# Designing a minibinder against a Bacteroides response regulatory domain

The target is a response regulatory domain-containing protein from Bacteroides.

Target sequence: MDKIKVLFVDDDVTLGNIVTMALEDSGYEVHYQTSLTAIKPVIQELAPDIIVLDVEIGNKNGIDITPELKIIAPEIPILFVSSHVDASEVVKALNAGGVAYLKKPFEIEELTAYISRHTAAFHMQPMQIGRFTLNAEDNLLMKGEEVVKKLSVFESKLLKLLMLNMNKVVTREQIERELWEGGYANEQSLNNYIAKLRKYLSEDESLDLITIPKVGYKLSQN

Starting binder: MDELIKTMAELLYRFHPHASDERLLEKFRIVLYKVTGISPDDKELMKKYDKIFKKYLKMFKELNQ

Predicted structure:
Amino acid sequence: MDKIKVLFVDDDVTLGNIVTMALEDSGYEVHYQTSLTAIKPVIQELAPDIIVLDVEIGNKNGIDITPELKIIAPEIPILFVSSHVDASEVVKALNAGGVAYLKKPFEIEELTAYISRHTAAFHMQPMQIGRFTLNAEDNLLMKGEEVVKKLSVFESKLLKLLMLNMNKVVTREQIERELWEGGYANEQSLNNYIAKLRKYLSEDESLDLITIPKVGYKLSQN
Amino acid sequence: MDELIKTMAELLYRFHPHASDERLLEKFRIVLYKVTGISPDDKELMKKYDKIFKKYLKMFKELNQ
């Protein structure tokens, strides 16, 4: 199984290296950096499963950059860590899109519990879809052992939701409720994702991915 | 240096609660190299730093019983 990838940003090099070692001992793959320098390209290239972000990085505030990070990677949870726990900072962090706010000093068990909770969706077993297999951990659509297509995180989640509801209509409201927190789900955007999934599955004639106008979508197997 | 090693001992104790003293000493040498560039191959210098680390590790273990 591929390890969960953590992007860890903290300018305290002593703490940063020691926490990195503890996370690696817990089975995570950690990319540690001491600044926000090039964080957007790093996120795009690394594709981390979670970002652990110090609020105070040099003279900058990690919460302030979070809206920009959520634009480029809306599906990647951001866990804040900070020496400060006043209510206004916590509220600001959560309103910016953070999933949690952890006070320094923290226990390694607290940190790993938050990471595990917010990355559990990436530990799903492969699912069979007609002749295909969805490896949701690696976002791979496979046929036997052959990789047919590397899916985006949203494509993988959407396909999984449709598959769990095989032969039933999945409404647009249900997709928004379960997947949209990352800002992907509007009607035109969903139609585009469905068209991509339909193309990916087209080799298997037993599968039919149906658009039901103004209602939702249905993945059917004959 | 003494204060840095004290900090390393505290953090290693906190973040590696199930590690043996020998494992913590190994981790200390790795972290010291990563933070300062001081090579663990310098035996005389490492004897000095190992001693300081062990002193603070014992102190933190006693504080937490």
């Amino acid at each position: 199984m591929d390890k969960i990838k953590v992007l860890f940003v903290d300018d305290d090099v002593t703490l940063g290296n020691i926490v990195t070692m503890a996370l690696e001992d817990s089975g995570y793959e950690v990319h540690y950096q001491t600044s926000l320098t090039a964080i957007k390209p790093v996120i795009q290239e690394l594709a981390p499963d979670i970002i652990v972000l110090d609020v105070e990085i040099g003279n900058k505030n990690g919460i302030d950059i979070t809206p920009e990070l959520k634009i480029i990677a809306p599906e990647i949870p951001i866990l804040f860590v900070s020496s400060h726990v006043d209510a206004s900072e916590v509220v600001k962090a959560l309103n910016a899109g953070g999933v949690a706010y952890l006070k320094k000093p923290f226990e390694i068990e607290e940190l790993t519990a938050y990471i595990s909770r917010h990355t559990a969706a990436f530990h799903m077993q492969p699912m069979q879809i007609g002749r295909f297999t969805l490896n949701a951990e690696d976002n791979l659509l496979m046929k036997g052992e052959e990789v047919v297509k590397k899916l985006s995180v949203f494509e993988s989640k959407l396909l999984k939701l449709l598959m769990l509801n095989m032969n039933k209509v999945v409404t647009r409201e249900q997709i928004e409720r379960e997947l949209w927190e990352g800002g992907y789900a509007n009607e035109q955007s969903l139609n585009n994702y469905i068209a991509k999934l339909r193309k990916y599955l087209s080799e298997d004639e037993s599968l039919d991915l149906i658009t039901i106008p103004k209602v939702g979508y249905k993945l059917s197997q004959n | 240096m003494d204060e840095l090693i004290k900090t390393m001992a505290e953090l290693l104790y906190r973040f590696h609660p199930h590690a043996s003293d020998e494992r913590l000493l190994e981790k200390f040498r790795i972290v010291l190299y990563k933070v300062t560039g001081i090579s663990p191959d310098d035996k005389e210098l490492m004897k000095k730093y190992d001693k300081i680390f062990k002193k603070y590790l014992k102190m933190f273990k006693e504080l937490n019983q």

Every structure and outcome below reflects a computational model's view of the interface, not a laboratory measurement.

## Mutant 1

The starting binder is the first template. The substitution is V to A at position 35, in helix 2, where valine rests against target V13.

The mutant is predicted to form a looser complex than the template and is set aside. Alanine only grazes target V13 and T14, while binder L11 loses target T14 and binder V31 loses target M21. Valine's bulk may help seat both helices.

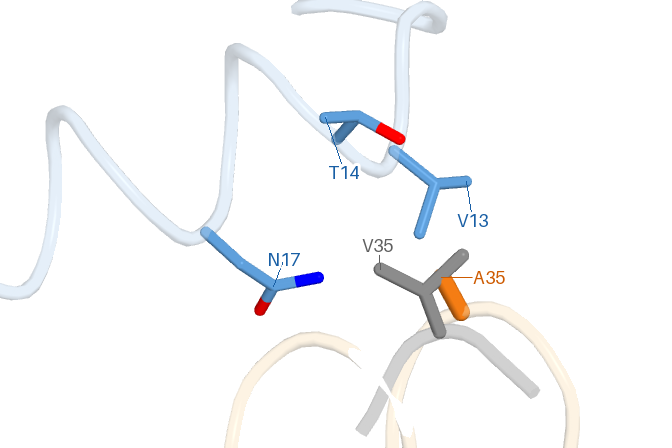
V to A at position 35 near target V13, T14 and N17, with the old side chain gray, the new one orange and target residues blue. These views use one predicted model apiece and draw its polar contacts as dashes; some don't hold up in repeat predictions, and the text doesn't count them.

## Mutant 2

The substitution is H to F at position 16, in the loop after helix 1. Histidine touches target M21 and A22 and hydrogen-bonds to the backbone of target I18.

If phenylalanine is engineered in, the target is expected to find the binder a tighter partner. The hydrogen bond disappears, but the new ring lies against target M21, A22 and D25. A larger, nonpolar ring probably suits the methionine and alanine better. This mutant becomes the template.

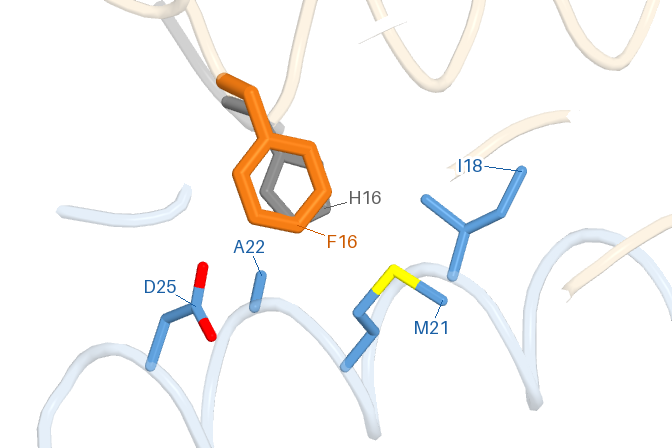
H to F at position 16, with target I18, M21, A22 and D25.

## Mutant 3

In helix 1, L to Q at position 11 replaces a leucine that contacts target T14, L15 and I18.

With glutamine, the modelled binder appears to hold the target about as tightly. Glutamine loses target T14, keeps L15 and I18, and hydrogen-bonds to the L15 backbone, which may offset the lost packing. The template keeps leucine.

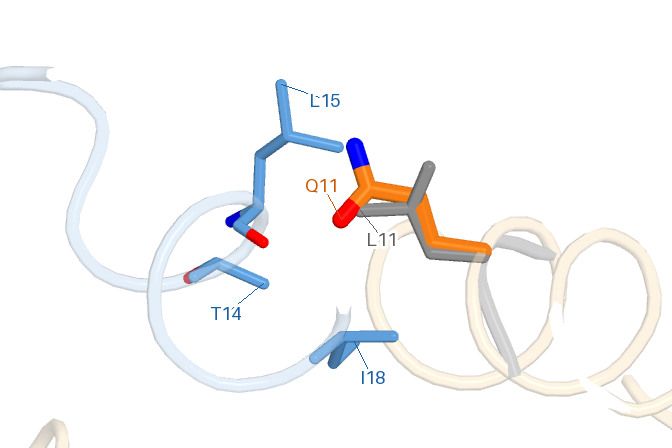
L to Q at position 11, with target T14, L15 and I18.

## Mutant 4

This mutant combines R to H at position 14, in helix 1, with R to E at position 23, in helix 2. Binder R14 forms a salt bridge with target E107, while R23 has no lasting target contact.

Here predicted binding is stronger than the template's, and both substitutions are carried forward. H14 trades the salt bridge for a hydrogen bond to the backbone of target F106, and E23 makes no steady contact. The new bond is a plausible cause, but this mutant cannot separate the two substitutions.

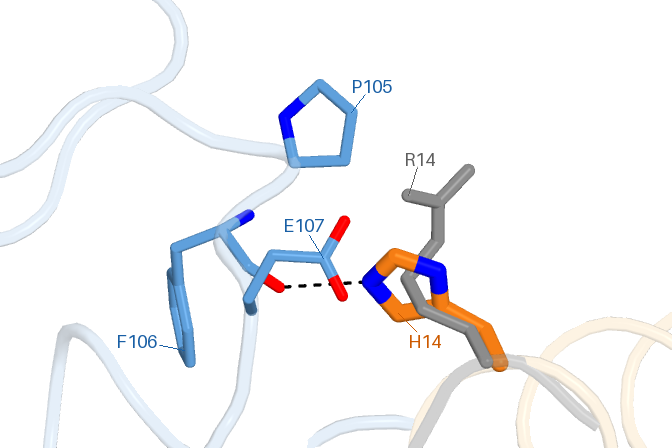
R to H at position 14, with target P105, F106 and E107.

## Mutant 5

I to V at position 5, in helix 1, accompanies the reversal E to R at position 23. Neither template residue steadily touches the target.

The pair renders the binder neither clearly stronger nor weaker in predicted binding, so the template stands. Neither new residue engages the target. Since restoring R23 seems to cost little, H14 probably explains the previous gain, although the change at position 5 makes the test imperfect.

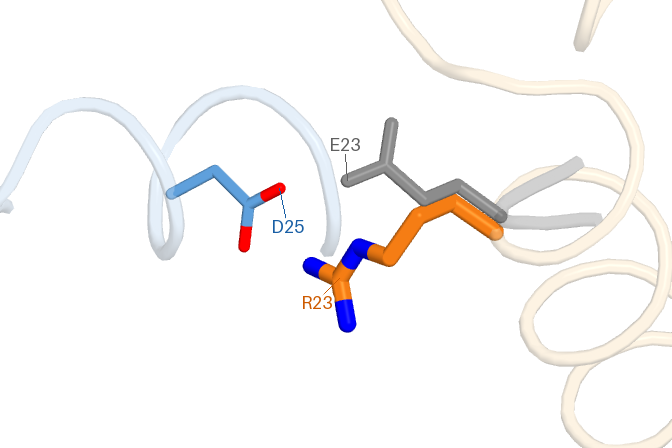
E to R at position 23, with target D25.

## Mutant 6

F to R at position 16 replaces the loop ring that covers target M21, A22 and D25.

The resulting complex is predicted to be far looser, and the template keeps phenylalanine. Arginine touches target D25 and forms a salt bridge with it, but leaves M21 and A22. A charge pair apparently cannot repay the loss of that hydrophobic packing.

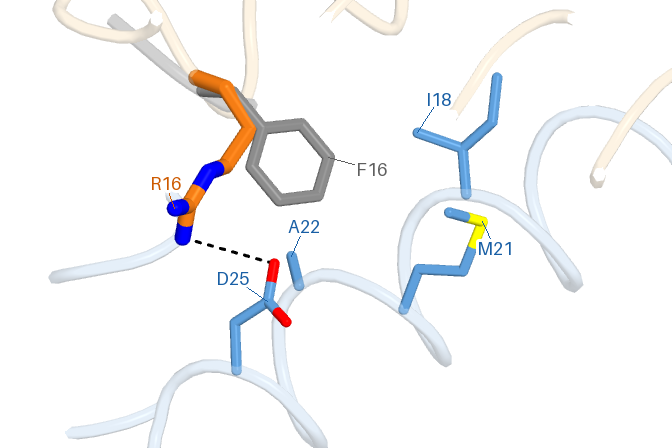
F to R at position 16, with target I18, M21, A22 and D25.

## Mutant 7

The substitutions are L to M at position 11 and F to K at position 16. The leucine contacts target T14, L15 and I18, and the phenylalanine contacts target M21, A22 and D25.

If both are introduced, the target is expected to find the binder a much looser partner, so neither is kept. Methionine preserves leucine's contacts. Lysine touches target A22 and pairs with D25 but loses M21, and binder E23 now sits near the like-charged target D25. By analogy with arginine, lysine is the likelier cause, though it is not tested alone.

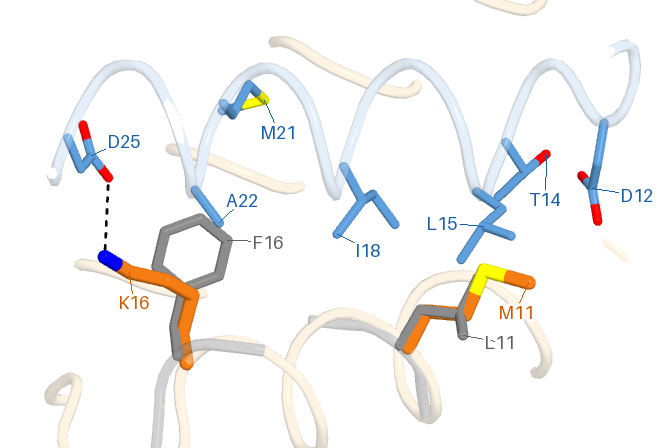
L to M at position 11 and F to K at position 16, with target T14, L15, I18, M21, A22 and D25.

## Mutant 8

Helix 1 receives M to I at position 8 and L to N at position 11. The methionine only brushes target T14 and I18, while the leucine sits against target T14, L15 and I18.

With these substitutions, the modelled binder appears to bind less tightly, and the template stands. Isoleucine brushes the same residues, but asparagine retains only target I18. Since glutamine is tolerated here, asparagine's shorter reach may matter more than polarity alone, though position 8 could also contribute.

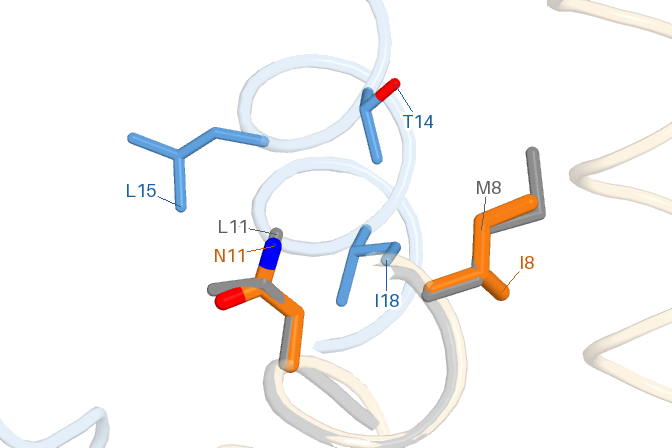
L to N at position 11 and M to I at position 8, with target T14, L15 and I18.

## Mutant 9

F to V at position 16 is paired with K to N at position 27, in helix 2. The phenylalanine covers target M21, A22 and D25, while the lysine touches M21 and forms a salt bridge with D25.

Computed binding is far weaker than the template's, and the mutant is dropped. The model cannot place this binder reliably, so its contacts are unknown. Shortening both side chains may remove too much of the hold on target M21 and D25.

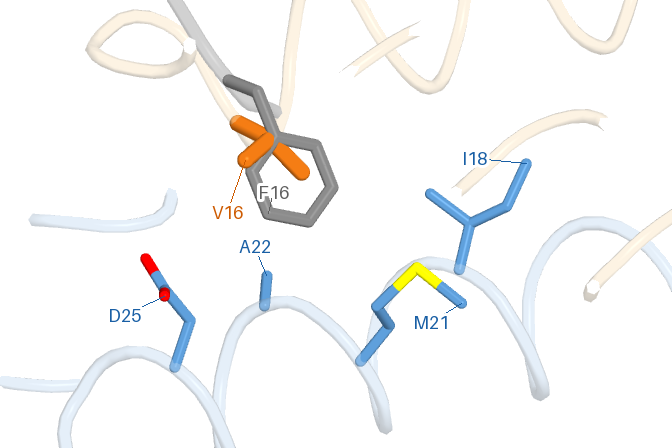
F to V at position 16, with target I18, M21, A22 and D25.

## Mutant 10

The substitutions are L to F at position 12, in helix 1, and V to S at position 35. The leucine touches target I18 and the valine target V13.

Together they are predicted to render the binder less potent at binding, and neither is kept. Phenylalanine still meets target I18, while serine exchanges target V13 for a hydrogen bond to N17. Binder L4 gains target T14, and binder V31 gains target N17. As with alanine at position 35, lost packing against V13 may be responsible, but the bulkier residue at position 12 could share the blame.

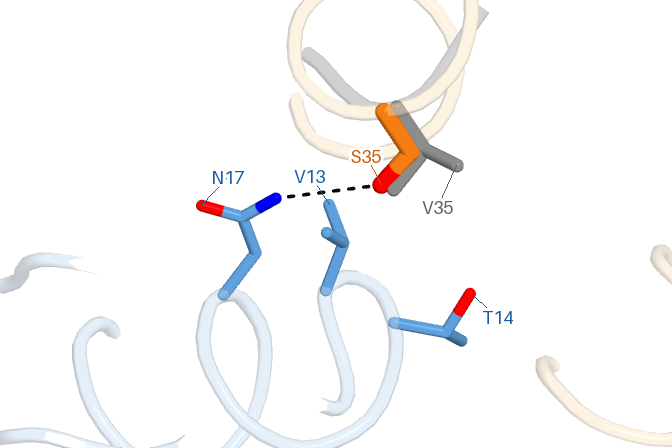
V to S at position 35, with target V13, T14 and N17.

## Mutant 11

D to N at position 21 neutralizes a helix 2 residue with no persistent target contact.

The complex is predicted to be about as tight as before, and the template keeps aspartate. Asparagine also makes no steady contact, so this charge probably matters little to the interface.

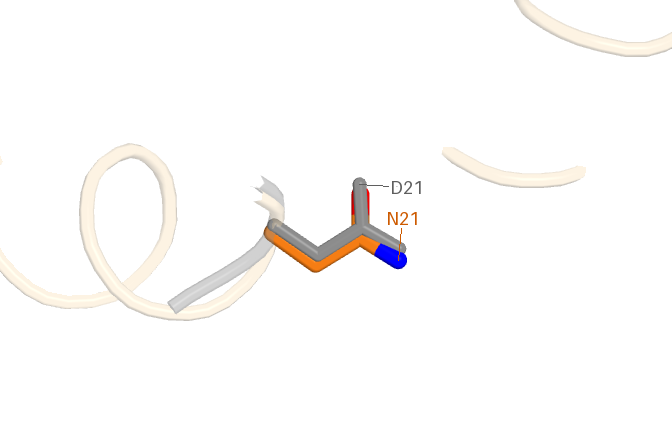
D to N at position 21, with no target residue close enough to draw.

## Mutant 12

F to L at position 16 puts an aliphatic side chain in place of the ring lying on target M21, A22 and D25.

If leucine is engineered in, the target is expected to find the binder a looser partner, so phenylalanine stays. Leucine keeps target A22 and D25 but misses M21. Hydrophobicity alone seems insufficient without the ring's reach.

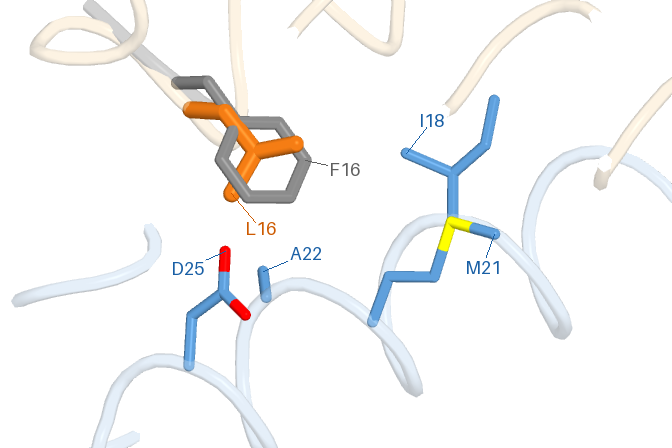
F to L at position 16, with target I18, M21, A22 and D25.

## Mutant 13

Helix 1 receives L to V at position 12 and F to Y at position 15. The leucine touches target I18, and the phenylalanine nestles among target L15, I18, V19, F106 and I108.

With this pair, the modelled binder appears to bind less tightly, and the template stands. Valine keeps target I18, while tyrosine loses target I108 but retains the rest. Its hydroxyl may fit this nonpolar patch poorly, although the smaller valine could also matter.

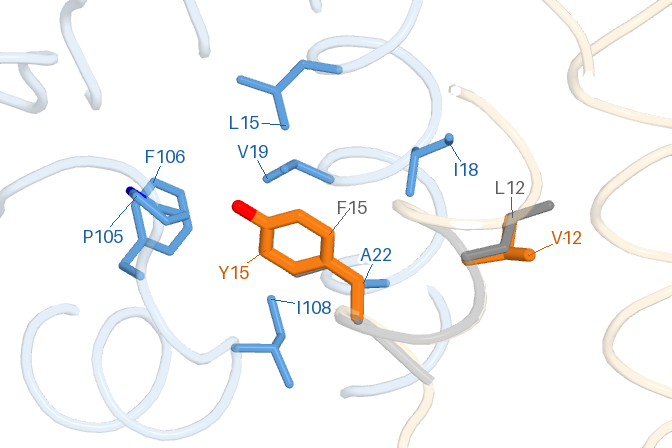
F to Y at position 15 and L to V at position 12, with target L15, I18, V19, F106 and I108.

## Mutant 14

F to A at position 15 removes the ring that contacts target L15, I18, V19, F106 and I108.

This mutant's predicted binding is weaker than the template's, so phenylalanine remains. Alanine reaches only target I108, and binder H14 loses its hydrogen bond to target F106. The ring probably both fills the patch and positions its neighbor.

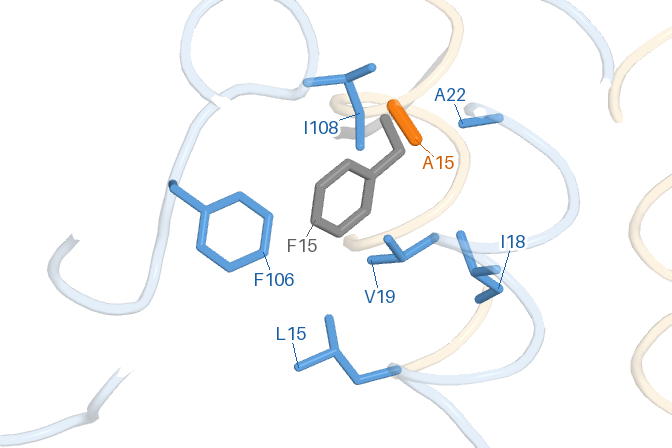
F to A at position 15, with target L15, I18, V19, F106 and I108.

## Mutant 15

L to A at position 63 trims a helix 3 residue that has no regular contact with the target.

The substitution leaves predicted binding essentially unchanged and is not adopted. Alanine does not engage the target either, consistent with a position outside the interface.

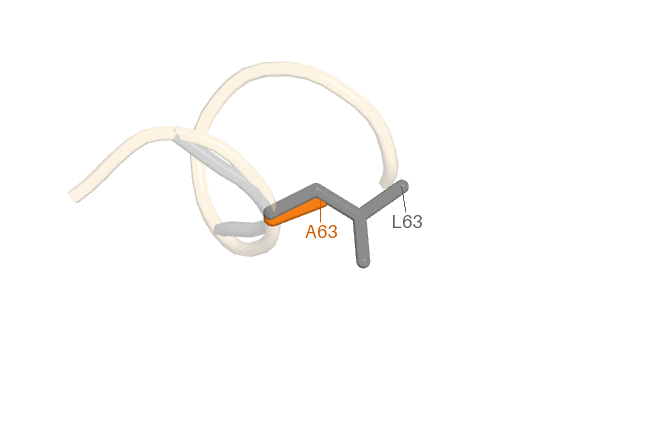
L to A at position 63, with no target residue close enough to draw.

## The final design and what the target favors

The best design is mutant 4, carrying H to F at position 16, R to H at position 14 and R to E at position 23. It is predicted to bind far better than the starting binder, with a confidently modelled interface.

Final binder: MDELIKTMAELLYHFFPHASDEELLEKFRIVLYKVTGISPDDKELMKKYDKIFKKYLKMFKELNQ

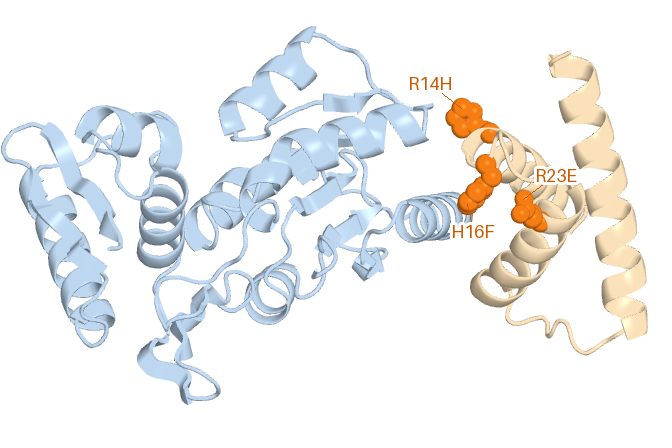
The final complex, with the target pale blue, the binder pale orange and side chains that differ from the start as orange spheres.

The predictions favor a largely hydrophobic interface built around two binder rings: F15 among target L15, I18, V19, F106 and I108, and F16 across target M21, A22 and D25. Binder position 11 suits a side chain that reaches target L15 and I18, as leucine and glutamine do, and position 35 suits valine against target V13. Histidine, bonded to the target F106 backbone, is probably preferable to arginine at position 14.

Binder L12, I30 and V31 add nonpolar packing around target I18 and M21, binder K27 pairs with target D25, and binder K34 touches target N17, though none is tested alone. The substitutions tried at binder positions 5, 21, 23 and 63 seem to matter little.

The predictions argue against shrinking binder positions 15, 16 or 35 and, less certainly, against asparagine at 11 or tyrosine at 15. Above all, they disfavor trading the ring at position 16 for a positive charge, even one that forms a salt bridge with target D25.